Q: The target is a GFA family protein from Alphaproteobacteria: MTEVTCHCGAVHLTVPQAPTEVTECNCSVCRRLGARWAYYTPSEVSVAQVGSTHPYVWGDRMLAFHRCRRCGCVTHWQSLSVQPRMAINARMIDGLDWTKVRIRQFDGDKTWAYLETPGGEAHIA

The starting binder is this nanobody, numbered sequentially: QVQLVESGGGLVQAGGSLRLSCAASGSISSIYIEGWYRQAPGKERELVAAIIVDDGETYYADSVKGRFTISRDNAKNTVYLQMNSLKPEDTAVYYCAAYDNTTLTFYWGQGTQVTVSS

Computed backbone of the complex, before any changes:
Amino acid sequence: MTEVTCHCGAVHLTVPQAPTEVTECNCSVCRRLGARWAYYTPSEVSVAQVGSTHPYVWGDRMLAFHRCRRCGCVTHWQSLSVQPRMAINARMIDGLDWTKVRIRQFDGDKTWAYLETPGGEAHIA
Amino acid sequence: QVQLVESGGGLVQAGGSLRLSCAASGSISSIYIEGWYRQAPGKERELVAAIIVDDGETYYADSVKGRFTISRDNAKNTVYLQMNSLKPEDTAVYYCAAYDNTTLTFYWGQGTQVTVSS
Repeated sequence: MTEVTCHCGAVHLTVPQAPTEVTECNCSVCRRLGARWAYYTPSEVSVAQVGSTHPYVWGDRMLAFHRCRRCGCVTHWQSLSVQPRMAINARMIDGLDWTKVRIRQFDGDKTWAYLETPGGEAHIA
Repeated sequence: QVQLVESGGGLVQAGGSLRLSCAASGSISSIYIEGWYRQAPGKERELVAAIIVDDGETYYADSVKGRFTISRDNAKNTVYLQMNSLKPEDTAVYYCAAYDNTTLTFYWGQGTQVTVSS
């Protein structure tokens, strides 16, 4: 089990295992967040603390970004348009060895596609 | 567990109005987002409008902005969709949905048919 926590600890999720792959999206919200999204189904995610988040809903895909009410960290998002899509922000995982995580670049701003560049994976963490 | 019951659908002429209601019951204290979705024949279910339960902030699909209004009566645990200036393109089954933050799951109503004739 891998712990996903905001900075102040008020938001606490767990997932079955640490991610080996994350997505960085360049859309206007995601680039400001600096988030690294790891995808899980909602059934894989356990919530230890609830009611500590406030959703921010944005974009054509109607994503609800959940941010800690106290410290402001964005811990996860969920799509309002299609269940079961959700992601956790892997930056909320303490002790994650980023040298072992594939970081994929996603062009959410224009093409809605992954950017397949030579050496993209070579810039990991 | 949460139960959602929609009402208010029916047949209406283009330019007319309808008001949909969705009464929520059961373990509703962890519901953070409620919304209306619709599914026309041969199309995917799409979000129409959403409301954030604790602050009343609302969100609308571009196709319904200015015509539809989502609102909530906290005393009755009921969410409404006021649909004005209806168009034939609004014809669909409309579903009420609620997002449960403790289980990270959506609950769905059974749907109510809205038919807009030209």

A: Every structure and change in binding described here comes from a computer model's assessment of predicted interfaces, not from measurement.

Q: The first step is Y59N in the binder's CDR2, where the tyrosine rests against the target's V57. What happens?

A: The change is predicted to be neutral, so Y59 stays. The asparagine keeps the V57 contact, hydrogen-bonds to that residue's backbone and reaches the target's M62. These gains may simply offset the loss of the ring.

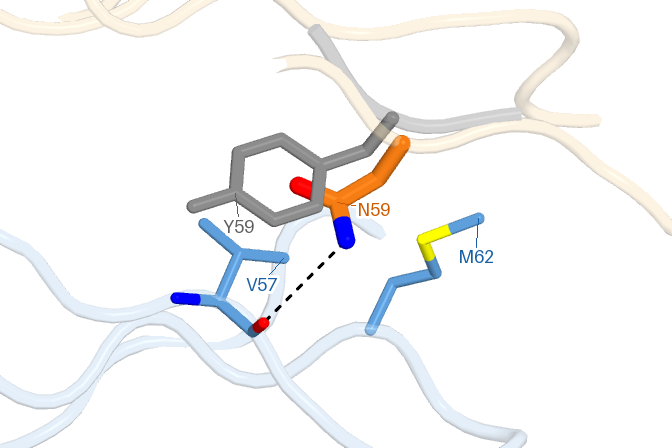
Y59N beside the target's V57 and M62, with the old side chain gray, the new one orange and target residues blue. Dashes in these pictures mark polar contacts in a single prediction; some don't hold up in repeat predictions, and the text doesn't count them.

Q: Next, Y59M is paired with D55H, also in CDR2. Y59 touches the target's V57, while D55 lies against the target's H54 and hydrogen-bonds to it.

A: The pair ranks lower and is dropped. The histidine keeps both interactions with H54, the methionine touches the target's V57, G59 and M62, and the binder's I52 gains V57. The contacts don't explain the decline.

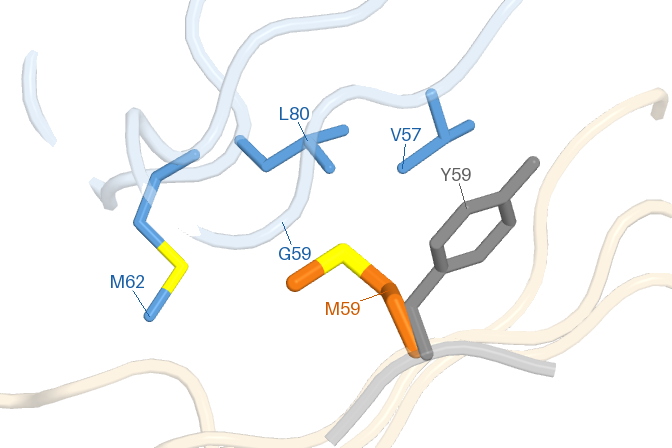
Y59M with the target's V57, G59, M62 and L80.

Q: What about I52M with L104D? I52 in CDR2 sits on the target's P55, and L104 in CDR3 nestles among the target's V45, V47 and M86.

A: This is predicted to weaken binding greatly, and the starting design stands. The model finds no reliable bound arrangement. Burying a charged aspartate among hydrophobic side chains is a plausible cause, though the methionine may contribute.

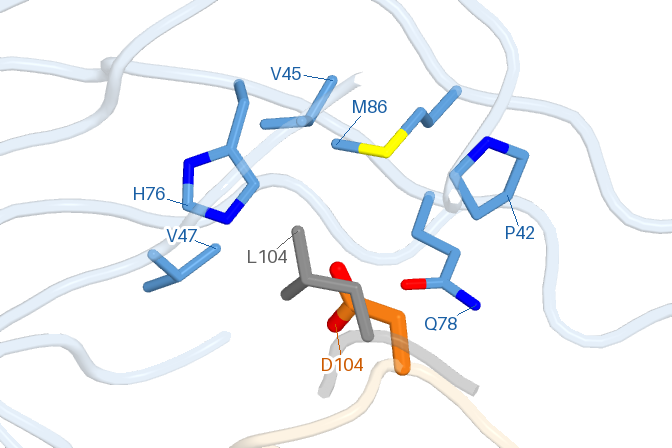
L104D with the target's P42, V45, V47, H76, Q78 and M86.

Q: In CDR1, S30T comes with Y32A. S30 has no consistent target contact, while Y32 lies on the target's G51 and hydrogen-bonds to its backbone.

A: Together they rank higher, and both enter the best design so far. T30 still makes no lasting contact, and A32 only grazes the target's P55. Removing the bulky ring might let the binder settle more comfortably, but neither change is tested alone.

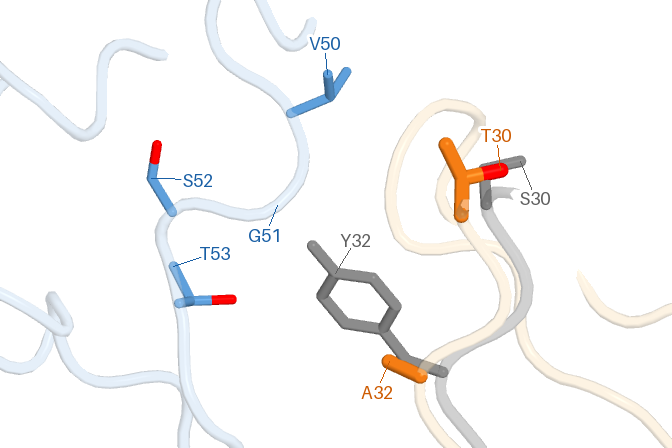
Y32A and S30T near the target's V50, G51, S52 and T53.

Q: On that design, how does I52M fare with Y59W? I52 touches the target's P55. Y59 now contacts the target's V57 and M62, with a hydrogen bond to the V57 backbone.

A: The combination is predicted to be deleterious and is set aside. The methionine covers P55 and V57. The tryptophan retains V57 and M62 but lacks the hydrogen bond, and the binder's Y99 loses its bond to the target's Q78. Those lost bonds may outweigh the extra packing.

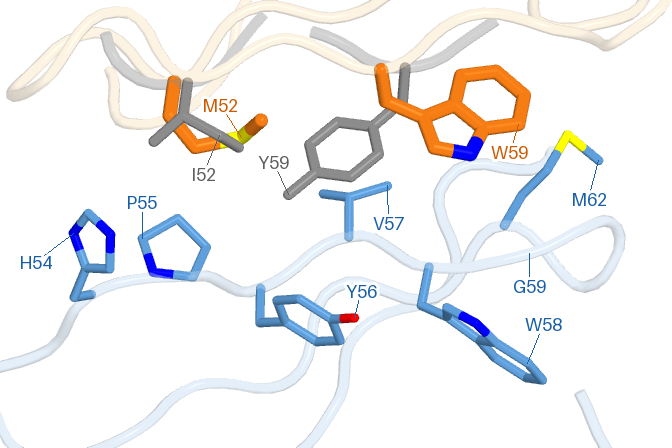
Y59W and I52M along the target's H54 to G59 stretch and M62.

Q: Now take D54N with Y59I. D54 in CDR2 forms a salt bridge with the target's R69 and a hydrogen bond with its H54. Y59 still has its contacts with V57 and M62.

A: The ranking hardly moves, and neither is kept. N54 gives up the salt bridge but still bonds to H54 and now lies against it. I59 touches the target's V57 and G59 without a hydrogen bond. The binder's I52 gains V57, while its F106 loses the target's L80. The salt bridge seems dispensable in this combination.

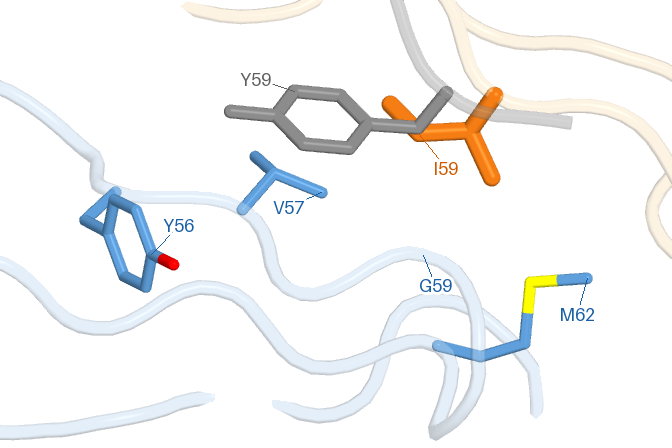
Y59I with the target's Y56, V57, G59 and M62.

Q: And D54E with D55S? Both aspartates hydrogen-bond to the target's H54, and D54 also pairs with its R69.

A: Predicted binding is essentially unchanged, so the aspartates remain. The glutamate preserves the salt bridge, while the serine has no persistent contact. Both bonds to H54 vanish, suggesting that they add little, perhaps because water competes for them.

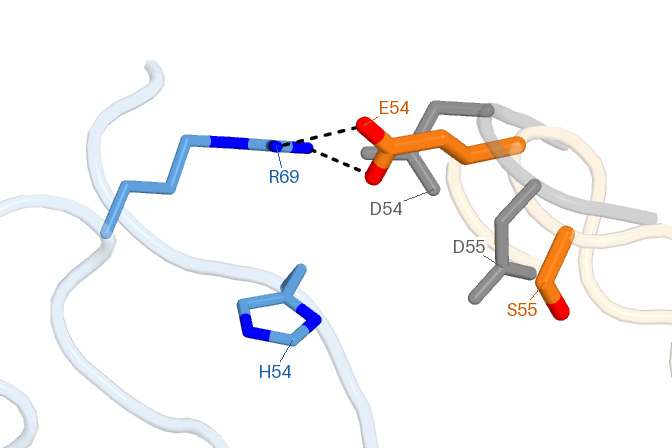
D54E and D55S with the target's H54 and R69.

Q: T105Q changes a CDR3 residue that has no regular contact with the target. What is the result?

A: It is predicted to strengthen binding and is carried forward. The glutamine just brushes the target's P42 and S43, while the binder's Y59 loses its hydrogen bond to the V57 backbone. The longer polar side chain may suit this edge of the interface, but such light contact is a weak explanation.

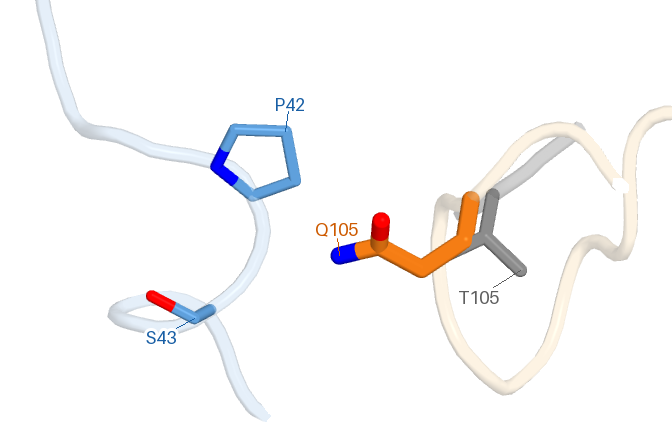
T105Q near the target's P42 and S43.

Q: The next step combines Y59N with Y99P. Y59 touches the target's V57 and M62, and Y99 in CDR3 leans on the target's Q78.

A: This design ranks higher and becomes the best design so far. N59 holds the same contacts, and P99 lightly touches the target's Q78 and L80. The binder's T102 forms a backbone-to-backbone hydrogen bond with the target's V47, while A32 settles on P55 and I52 on V57. Packing of T102 on the target's V50, and of D55 on H54, is lost.

Proline restricts the backbone and may hold CDR3 in a useful shape. Y59N alone was neutral, but in a different background, so the credit remains uncertain.

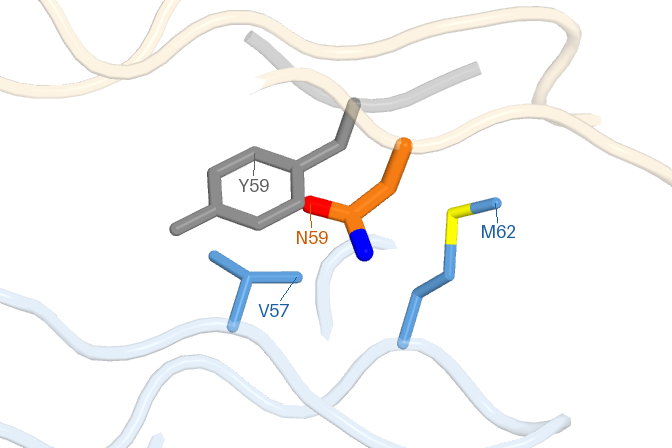
Y59N with the target's V57 and M62.

Q: What does N101L do? This CDR3 asparagine only skims the target's V47 and H66.

A: The prediction is that it is beneficial, and it joins the best design so far. The leucine makes light contact with the target's V47, V50, G51, T53 and H66, and the binder's T102 regains V50. A nonpolar side chain probably suits these valines better than an amide that prefers water.

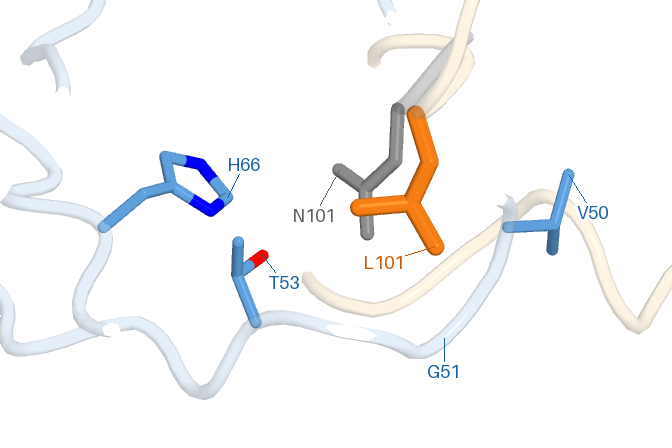
N101L with the target's V50, G51, T53 and H66.

Q: Back in CDR2, I52 rests on the target's P55 and V57. How does I52W compare?

A: It ranks far lower and is discarded. No dependable complex is predicted, so there are no new contacts to read. The tryptophan is probably too large for the space. Both designs with methionine here also fell, although each had a second change.

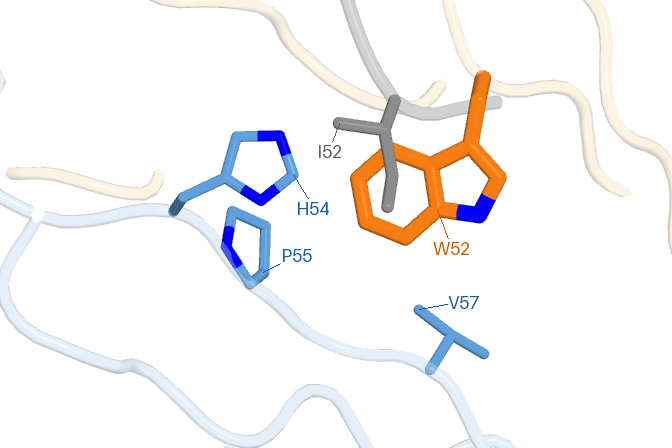
I52W with the target's H54, P55 and V57.

Q: Then comes A50V in CDR2, where the binder's alanine is only just in reach of the target's L80.

A: Its predicted effect is neutral, and the alanine stays. The valine sits properly against L80, but the binder's framework Y37 loses its packing on that same leucine. One contact apparently replaces another.

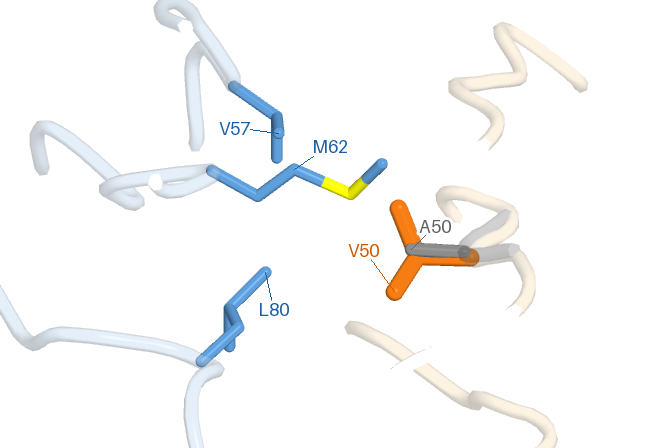
A50V with the target's V57, M62 and L80.

Q: What about L104I with F106Y in CDR3? L104 now fits against the target's P42, V45, Q78 and M86, with a backbone hydrogen bond to Q78. F106 lies on the target's L80.

A: Binding is predicted to weaken sharply, so neither is adopted. The isoleucine keeps those neighbors and adds the target's V47, but loses the hydrogen bond. The tyrosine trades L80 for a bond to the backbone of the target's S79, and the binder's P99 closes on Q78. Either the altered branching or the lost L80 contact could be responsible.

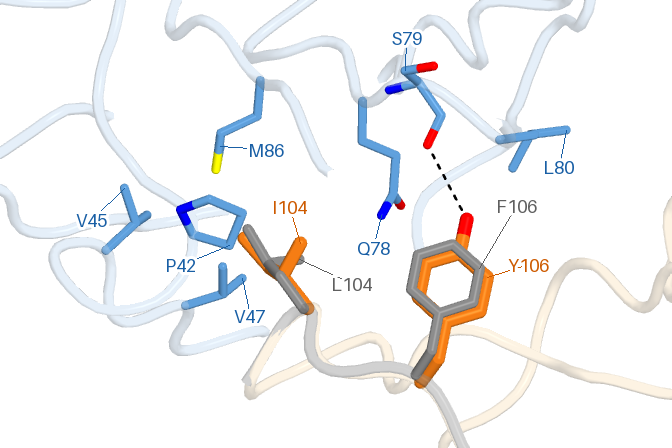
L104I and F106Y with the target's P42, V45, V47, Q78, S79, L80 and M86.

Q: And L104V by itself, replacing the leucine that touches the target's P42, V45, Q78 and M86?

A: That ranks much lower too, and the leucine is retained. Valine keeps the backbone bond and the other contacts but no longer reaches V45, while the binder's P99 again presses on Q78. Like isoleucine, valine branches right next to the backbone. The site seems to need leucine's particular reach and shape as well as its hydrophobicity.

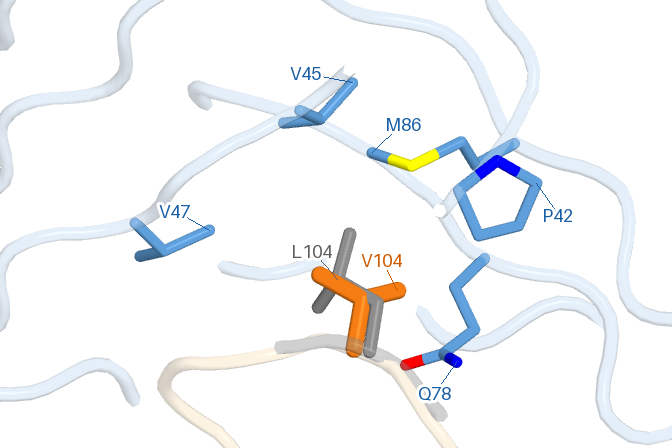
L104V with the target's P42, V45, V47, Q78 and M86.

Q: How about D55N with P99S? D55 hydrogen-bonds to the target's H54, and P99 is in slight contact with the target's Q78 and L80.

A: The pair is predicted to be strongly deleterious and is left out. N55 touches H54 without bonding, and S99 only grazes Q78. The binder's T102 loses its backbone bond to the target's V47, and L104 loses its packing on Q78. These CDR3 losses fit the idea that proline organizes the loop, though D55N cannot be excluded as a cause.

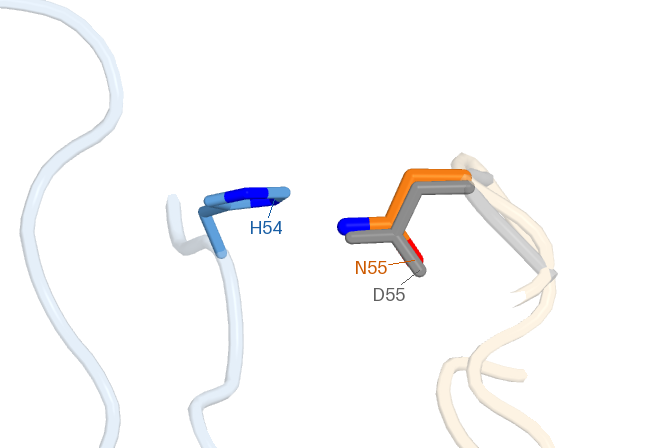
D55N beside the target's H54.

Q: Which design is best overall?

A: The one carrying S30T, Y32A, Y59N, Y99P, N101L and T105Q. It ranks far higher than the start, and its interface is predicted with confidence. Its sequence is: QVQLVESGGGLVQAGGSLRLSCAASGSISTIAIEGWYRQAPGKERELVAAIIVDDGETNYADSVKGRFTISRDNAKNTVYLQMNSLKPEDTAVYYCAAPDLTTLQFYWGQGTQVTVSS

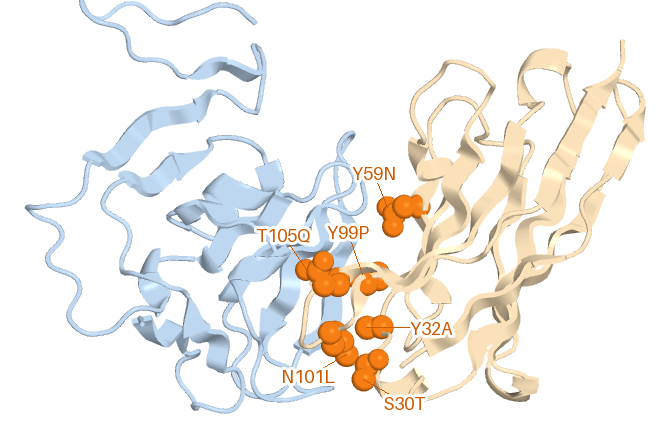
The whole final complex, with the target pale blue, the binder pale orange and side chains that differ from the start as orange spheres.

Q: What does this target want from a binder?

A: The predictions favor well-fitted hydrophobic side chains, supported by backbone hydrogen bonds. In CDR3, they favor leucine at 104 against the target's P42, V45, Q78 and M86, with T102 bonded to the V47 backbone. Leucine at 101 and glutamine at 105 each help, and proline at 99 probably does.

The binder's I33, Y37, L47 and F106 surround the target's L80, while its Y37, R45 and W108 meet the target's V82. Over the target's P55 and V57, the favored design has a small A32, a compact I52 and an N59 that bonds to the V57 backbone. The polar contacts of binder positions 54 and 55 with the target's R69 and H54 look more negotiable.

The predictions argue against tryptophan at binder position 52 and valine at 104. On evidence from paired changes, they also discourage methionine at 52, aspartate or isoleucine at 104, and giving up P99 or F106.